Minibinder variants against HypA

The target was hydrogenase maturation factor HypA, from Bacteria candidate phyla.

Target sequence: MHEYGVTKSLVELCNKEADKNDIKKVVKVYLKVGKFTGFSPDSIQFYFEHLKVDTKCSTAEIVFEEIPIKIKCNGCSKQHVIDEPILLCPNCGSDEIELLSGREFYVASIEGE

Starting binder, the first baseline: GPRIGTRVFLANSGEPPLVVTIRGEIDENEQFDVDAPLDISFRAPDGDLASPEAVAGLEEILRNIPDPRLRRAVREEFLRRQ

Computed backbone of the complex, before any changes:
Amino acid sequence: MHEYGVTKSLVELCNKEADKNDIKKVVKVYLKVGKFTGFSPDSIQFYFEHLKVDTKCSTAEIVFEEIPIKIKCNGCSKQHVIDEPILLCPNCGSDEIELLSGREFYVASIEGE
Amino acid sequence: GPRIGTRVFLANSGEPPLVVTIRGEIDENEQFDVDAPLDISFRAPDGDLASPEAVAGLEEILRNIPDPRLRRAVREEFLRRQ
Repeated sequence: MHEYGVTKSLVELCNKEADKNDIKKVVKVYLKVGKFTGFSPDSIQFYFEHLKVDTKCSTAEIVFEEIPIKIKCNGCSKQHVIDEPILLCPNCGSDEIELLSGREFYVASIEGE
Repeated sequence: GPRIGTRVFLANSGEPPLVVTIRGEIDENEQFDVDAPLDISFRAPDGDLASPEAVAGLEEILRNIPDPRLRRAVREEFLRRQ
């Protein structure tokens, strides 16, 4: 149920921001999701469809933007974009890795009327 | 009368260092008509638009605005309110 909690917080945030900005109906929610989070867009969408009922998001859709996992290796100083959340350098095998992107989970914008 | 839309941009965090709100006329593709009046406003912690965090937040938000005329309008309004 990990995605349930973050999706609930997302709906609450969007509803609150809609109120602050006099938006009567949210049409789109632009969500950035880092691949290192392991969050499934399909699971988020599933929970969103249930959680948005009786909110200003009730007819809104999520537009997902997946953010790649980007790392810097402190062993060889190279940067890499990796597909799997395994923090090992694909060049030299070092585990001295700095995560540069991939942990994101946030609403970049909402739009509505 | 014209169709009015609102788009709210939040900088990258749970307590965003900057929020930008754009309200104005939108076309049939839900894009802002930048030749019509736009209402652009800002929210930052403690109302401080001059903080390094708010300035960095603006740059992040501008990267999420594809229309260069809209980016310019937002940047100019931000500078006027600092």

All structures and binding effects were predicted by computation, and none was measured.

Candidate 1. T6→N + L10→N. In the binder's first strand, T6 lay against target I23 and L10 against target E17. With both mutations introduced, the design became a weaker binder in the prediction. Backbone hydrogen bonds to target G112 and A108 survived, as did the I23 contact, but position 10 no longer packed against E17. Losing leucine's nonpolar surface may have been the cost.

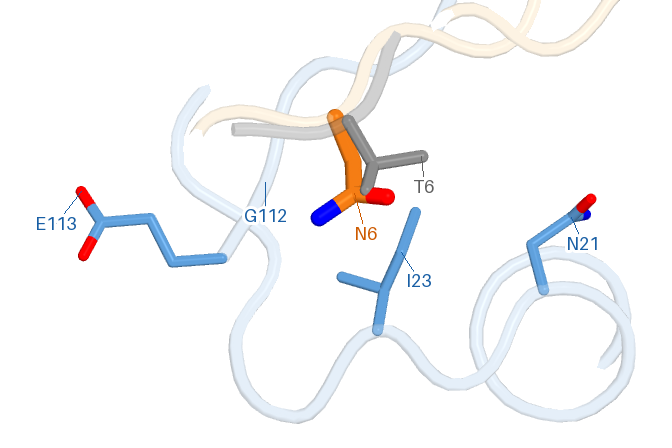
T6→N beside target N21, I23 and G112, with the old side chain gray, the new one orange and target residues blue. In every panel, a dashed line is a polar contact in that particular model; only those that persist from model to model count as bonds in the text.

Candidate 2. V8→S + N12→Y. Binder V8, in the first strand, rested on target N21 and I110, and loop residue N12 on target Y106. The predicted effect on affinity was strongly detrimental. No reliable bound arrangement emerged. Serine may have been too small and polar to cover I110, though the tyrosine could also have contributed.

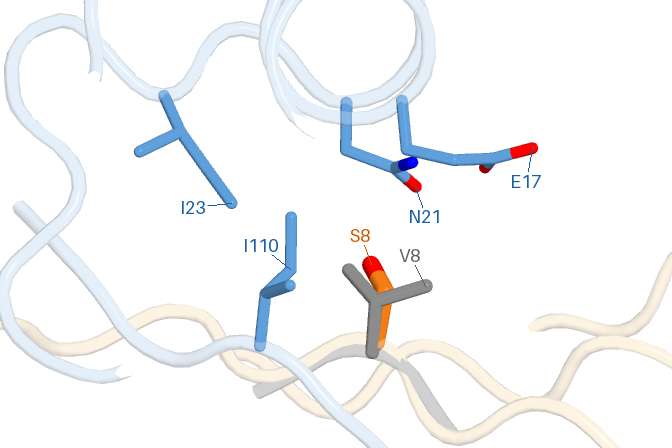
V8→S laid onto the baseline pose, near target N21, I23 and I110.

Candidate 3. R3→K + V8→Y. Binder R3 packed against target E113 and formed a salt bridge with it, while V8 met target N21 and I110. Once the pair was introduced, the modelled interaction weakened sharply. The binder could not be placed with confidence. Lysine retained the charge, so a plausible suspect was tyrosine crowding a site suited to valine.

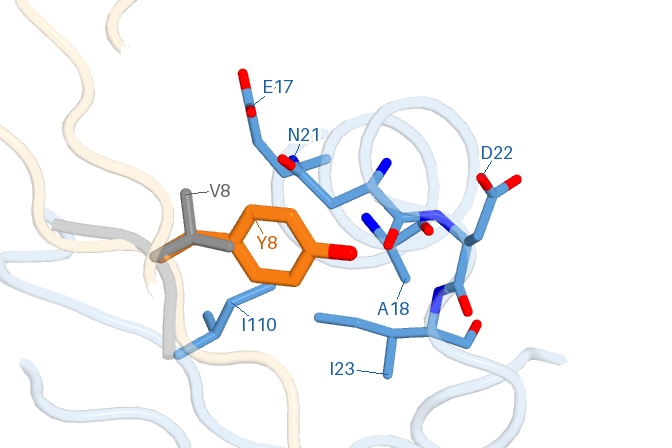
V8→Y laid onto the baseline pose, near target E17, N21 and I110.

Candidate 4. R3→K + N12→W. Binder R3 paired with target E113, and N12 leaned on target Y106. The likely effect, as computed, was weaker binding. Lysine kept the salt bridge without arginine's packing, and tryptophan only grazed target Y106 and V107. Looser contact at either position could have accounted for the decline.

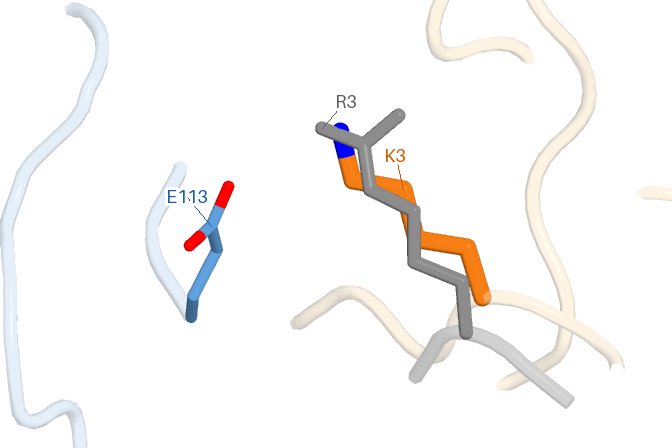
R3→K beside target E113.

Candidate 5. V8→S + N12→M. Binder V8 held target I110 through both side chain and backbone, and N12 touched target Y106. Predicted binding deteriorated against the baseline. The binder sat differently: S8 made a backbone hydrogen bond to target G112, while M12 made one to target A108 and packed among L13, E17 and V107 through I110. The strand pairing had apparently slipped, and methionine's new contacts did not compensate.

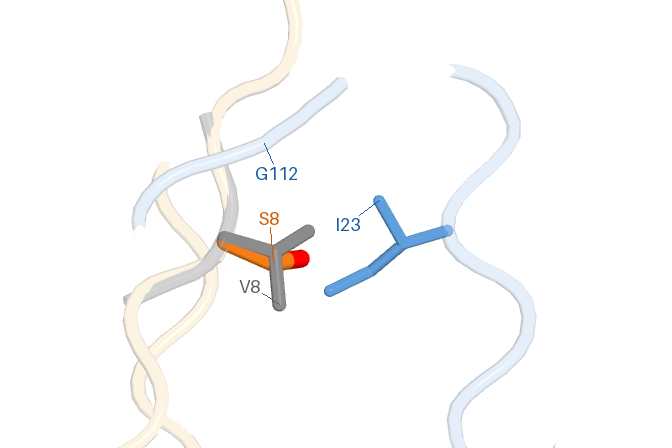
V8→S near target I23 and G112, with the old binder laid onto the new pose.

Candidate 6. R3→Y + T6→E. Binder R3 supplied the salt bridge to target E113, and T6 contacted target I23 and G112. With these mutations, the design became a far weaker predicted binder. There was no dependable pose to inspect. Removing a positive charge and adding a negative one probably suited the target's acidic E111 and E113 poorly.

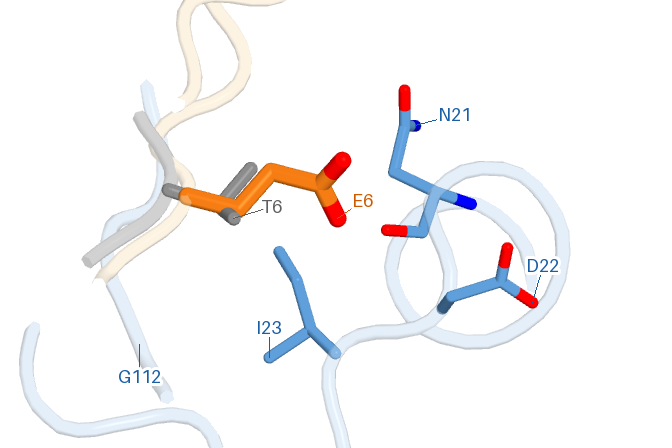
T6→E laid onto the baseline pose, near target D22, I23 and G112.

Candidate 7. V8→F + R43→L. Binder V8 packed against target N21 and I110. R43, in the binder's third strand, formed a salt bridge with target E17 while lying near the like-charged K20. The computed effect on affinity was severely detrimental. In an altered pose, F8 met target L13, C14, E17 and V107, with its backbone bonded to V107, and L43 found no lasting partner. Both the ring's bulk and the lost salt bridge may have displaced the binder.

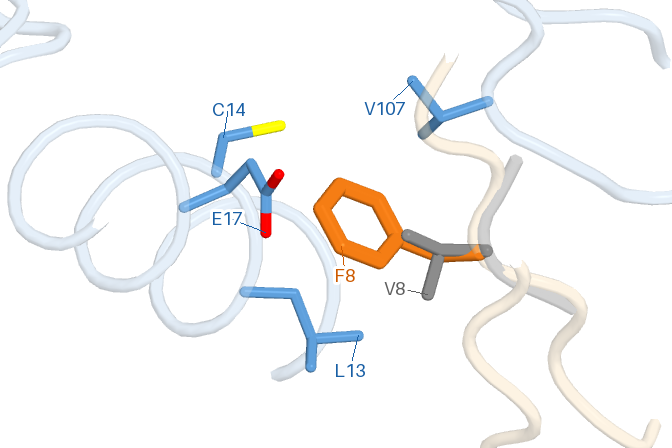
V8→F near target L13, C14, E17 and V107, with the old binder laid onto the new pose.

Candidate 8. N12→G + S13→P. In the loop after the binder's first strand, N12 touched target Y106 and S13 had no stable contact. Once both were replaced, the predicted interaction strengthened greatly, and this candidate became the baseline. P13 now lay against Y106, which G12 merely brushed. Proline rings pack well on aromatic side chains, and glycine may have let the loop turn to allow it, but their contributions were not separated.

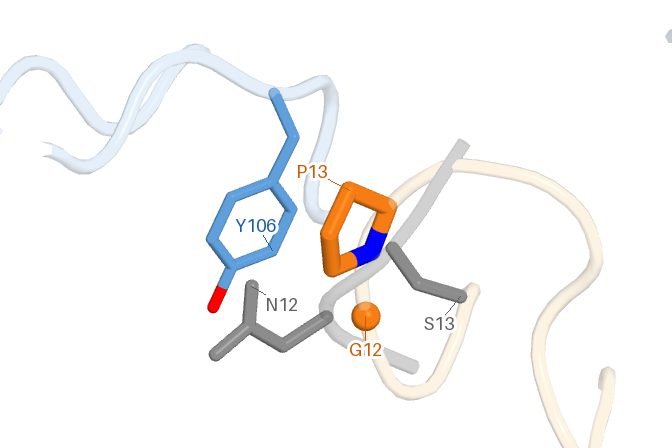
N12→G + S13→P beside target Y106.

Candidate 9. R7→Y + F9→L. In the first strand, binder R7 lay across target Y30, S109 and E111, with a hydrogen bond to S109 and a salt bridge to E111. Binder F9 also touched S109. The expected effect was weaker binding. Y7 kept the packing and hydrogen bond and reached target I110, and L9 still met S109. The missing salt bridge or the smaller side chain at position 9 may have been responsible.

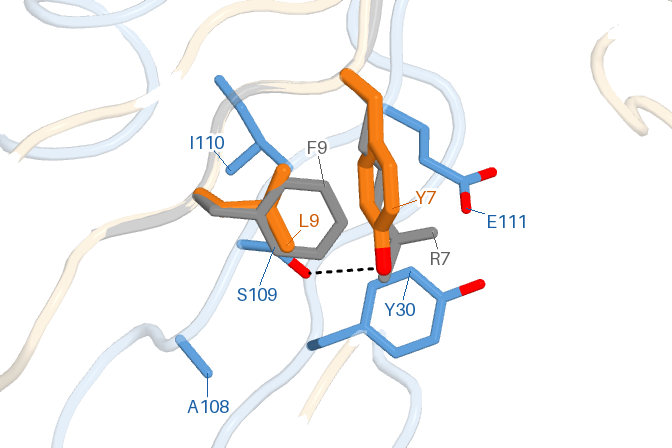
R7→Y + F9→L beside target Y30, S109, I110 and E111.

Candidate 10. R43→P + N64→M. Binder R43 paired with target E17, and N64, in the first helix, hydrogen-bonded to target K32. Modelled binding fell far below the baseline. No trustworthy complex was obtained. Neither new side chain could supply those polar interactions, and proline, lacking a backbone NH, may also have disturbed the binder's sheet.

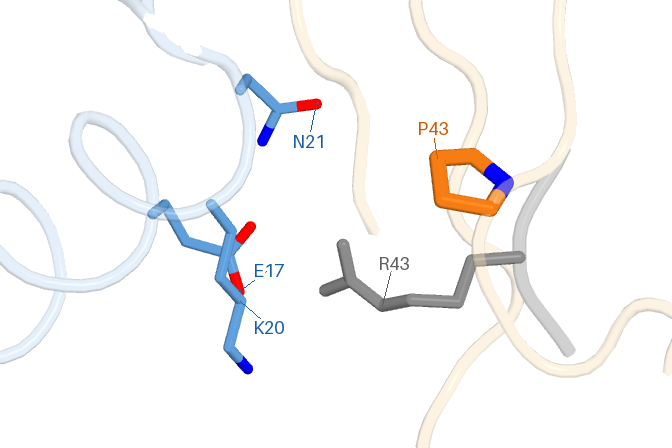
R43→P laid onto the baseline pose, near target E17, K20 and N21.

Candidate 11. T6→Q + R23→L. Binder T6 rested on target I23, and second-strand R23 skimmed target D22. After these mutations, the design was predicted to be a weaker binder. Q6 kept threonine's contacts and added a hydrogen bond to the backbone of target N21. Binder L10 reached target V107, while L23 made no consistent contact. These contacts did not explain the decline, although threonine's preference for strands may have mattered.

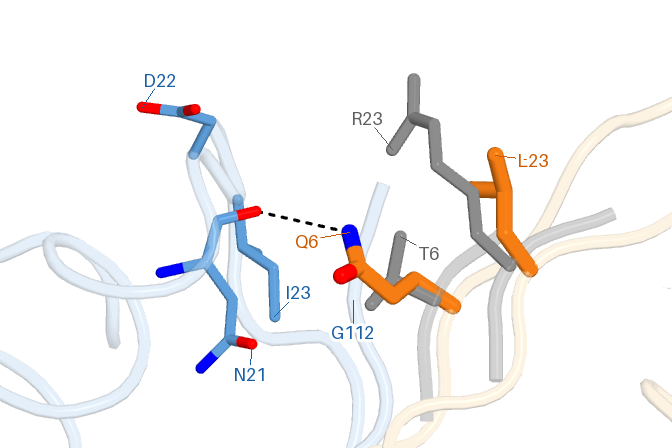
T6→Q + R23→L beside target N21, D22, I23 and G112.

Candidate 12. T6→E + P66→E. Binder T6 contacted target I23 and G112, whereas loop residue P66 had no regular partner. The expected effect on affinity was strongly detrimental. E6 preserved its position's contacts and E66 gained none, but binder R7 lost its salt bridge to target E111. Added negative charge near an acidic stretch of the target was a possible cause, as was loosening of the loop without proline.

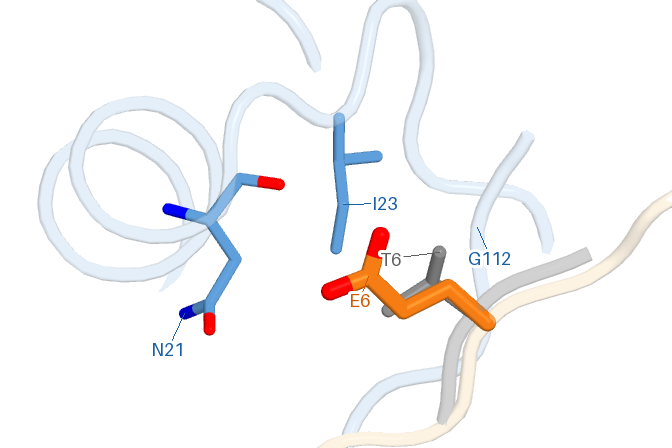
T6→E beside target N21, I23 and G112.

Candidate 13. V8→F + R43→V. Binder V8 sat on target N21 and I110, and R43 paired with target E17. Once these mutations were introduced, the computed interaction weakened greatly. The binder's placement was uncertain. As in candidate 7, an aromatic ring at position 8 came with removal of the arginine, so crowding and a lost charge pair both remained possible reasons.

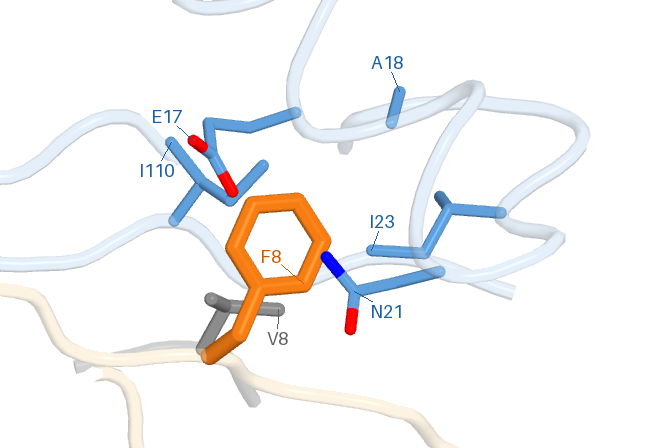
V8→F laid onto the baseline pose, near target E17, N21 and I110.

Candidate 14. P13→E + T21→V. Binder P13 packed against target Y106, and second-strand T21 hydrogen-bonded to target N21. Binding was predicted to be neither clearly stronger nor weaker, and the baseline was kept. E13 still lay on Y106, V21 traded the hydrogen bond for packing on N21, and binder L10 reached target V107. Proline thus seemed dispensable for covering Y106, unless opposing effects had cancelled.

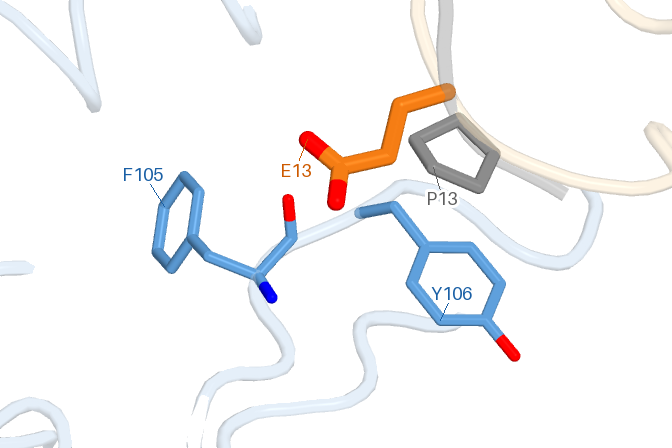
P13→E beside target F105 and Y106.

Candidate 15. G5→R + A73→R. Binder G5, in the first strand, made only glancing contact with target G112 and E113, and A73, in the second helix, had no persistent contact. Predicted binding improved over the baseline, and both mutations were carried forward. R5 packed against target E111 and G112 and formed salt bridges with E111 and E113. Binder L10 met target V107, and binder E30 no longer lay near the like-charged E113. Since R73 did not engage the target, charge pairing by R5 was the likelier cause, though it was not tested alone.

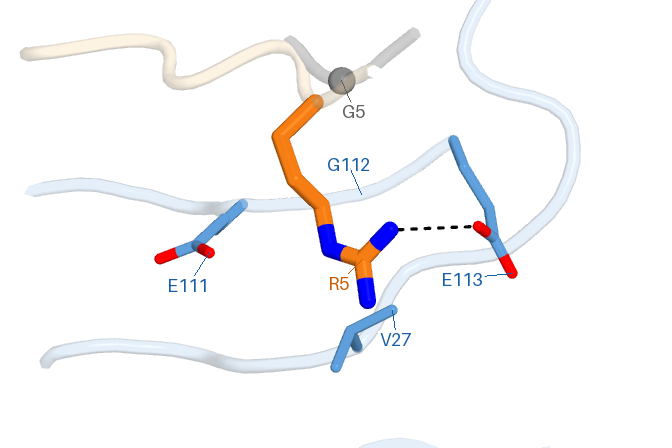
G5→R beside target V27, E111, G112 and E113.

Candidate 16. E30→D + E60→L. Binder loop residue E30 lay near the similarly charged target E111, and first-helix E60 hydrogen-bonded to target Y106. With both changed, the design was modelled as neither a tighter nor a weaker binder, so the baseline stood. Neither new residue kept a stable target contact. Relief of repulsion may have offset the lost hydrogen bond, or both may have mattered little.

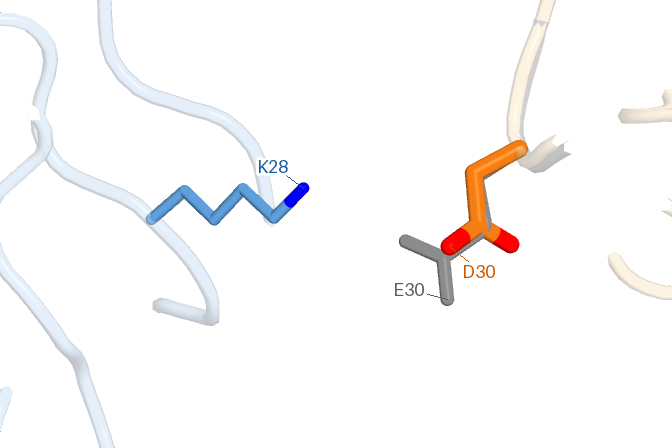
E30→D with target K28.

Candidate 17. R7→V + L10→E. Binder R7 spanned target Y30, S109 and E111, hydrogen-bonding to S109, and L10 covered target E17 and V107. The predicted effect on affinity was heavily detrimental. V7 touched only E111. E10 kept the backbone bond to target A108 but lost the packing and put a negative charge beside E17. Reduced contact and repulsion probably acted together.

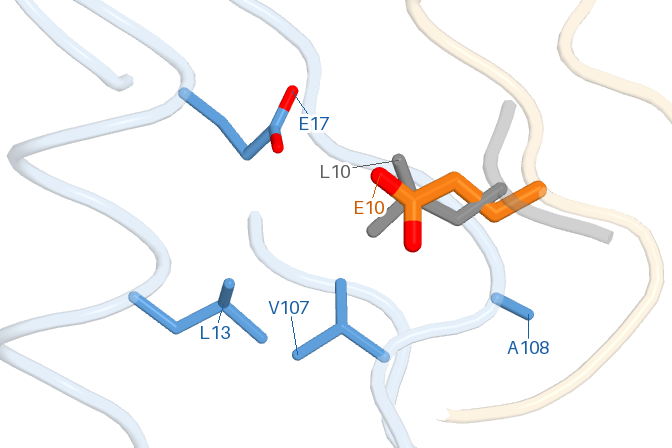
L10→E beside target L13, E17, V107 and A108.

The best design overall was candidate 15, carrying G5→R + N12→G + S13→P + A73→R. It was predicted to bind far better than the start, with a confidently modelled interface.

Final sequence: GPRIRTRVFLAGPGEPPLVVTIRGEIDENEQFDVDAPLDISFRAPDGDLASPEAVAGLEEILRNIPDPRLRRRVREEFLRRQ

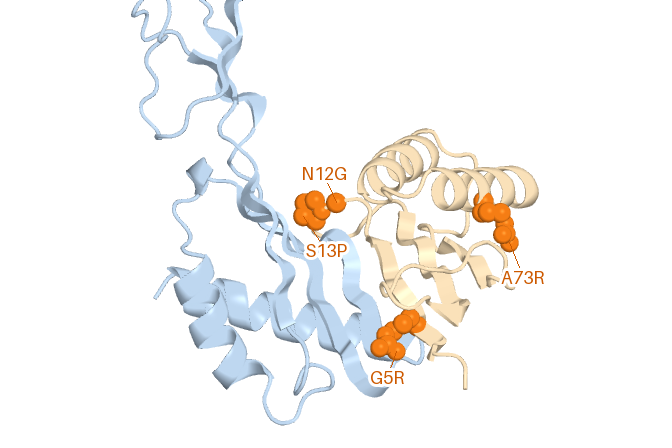
The whole final complex, with the target pale blue, the binder pale orange and side chains that differ from the start as orange spheres.

The predictions favored a binder strand paired with the target's strand, with backbone hydrogen bonds from binder positions 6, 8 and 10 to target G112, I110 and A108. The preferred side chains were threonine at 6 against target I23, compact valine at 8 against N21 and I110, and leucine at 10 against E17 and V107. Alongside them, the best design had arginine at 5 for target E111 and E113, a long arginine at 7 across Y30, S109 and E111, and phenylalanine at 9 on S109. Beyond the strand, the models favored glycine at 12 followed by a residue covering target Y106, either proline or glutamate, and arginine at 43 opposite target E17. Hydrogen bonds from binder positions 21 and 60 appeared replaceable.

The predictions argued against serine or aromatic residues at binder position 8, acidic or amide side chains at 6 and 10, bulky residues at 12, and removal of the arginines at 7 and 43. Because every mutation came with a partner, each single-position preference remained an inference.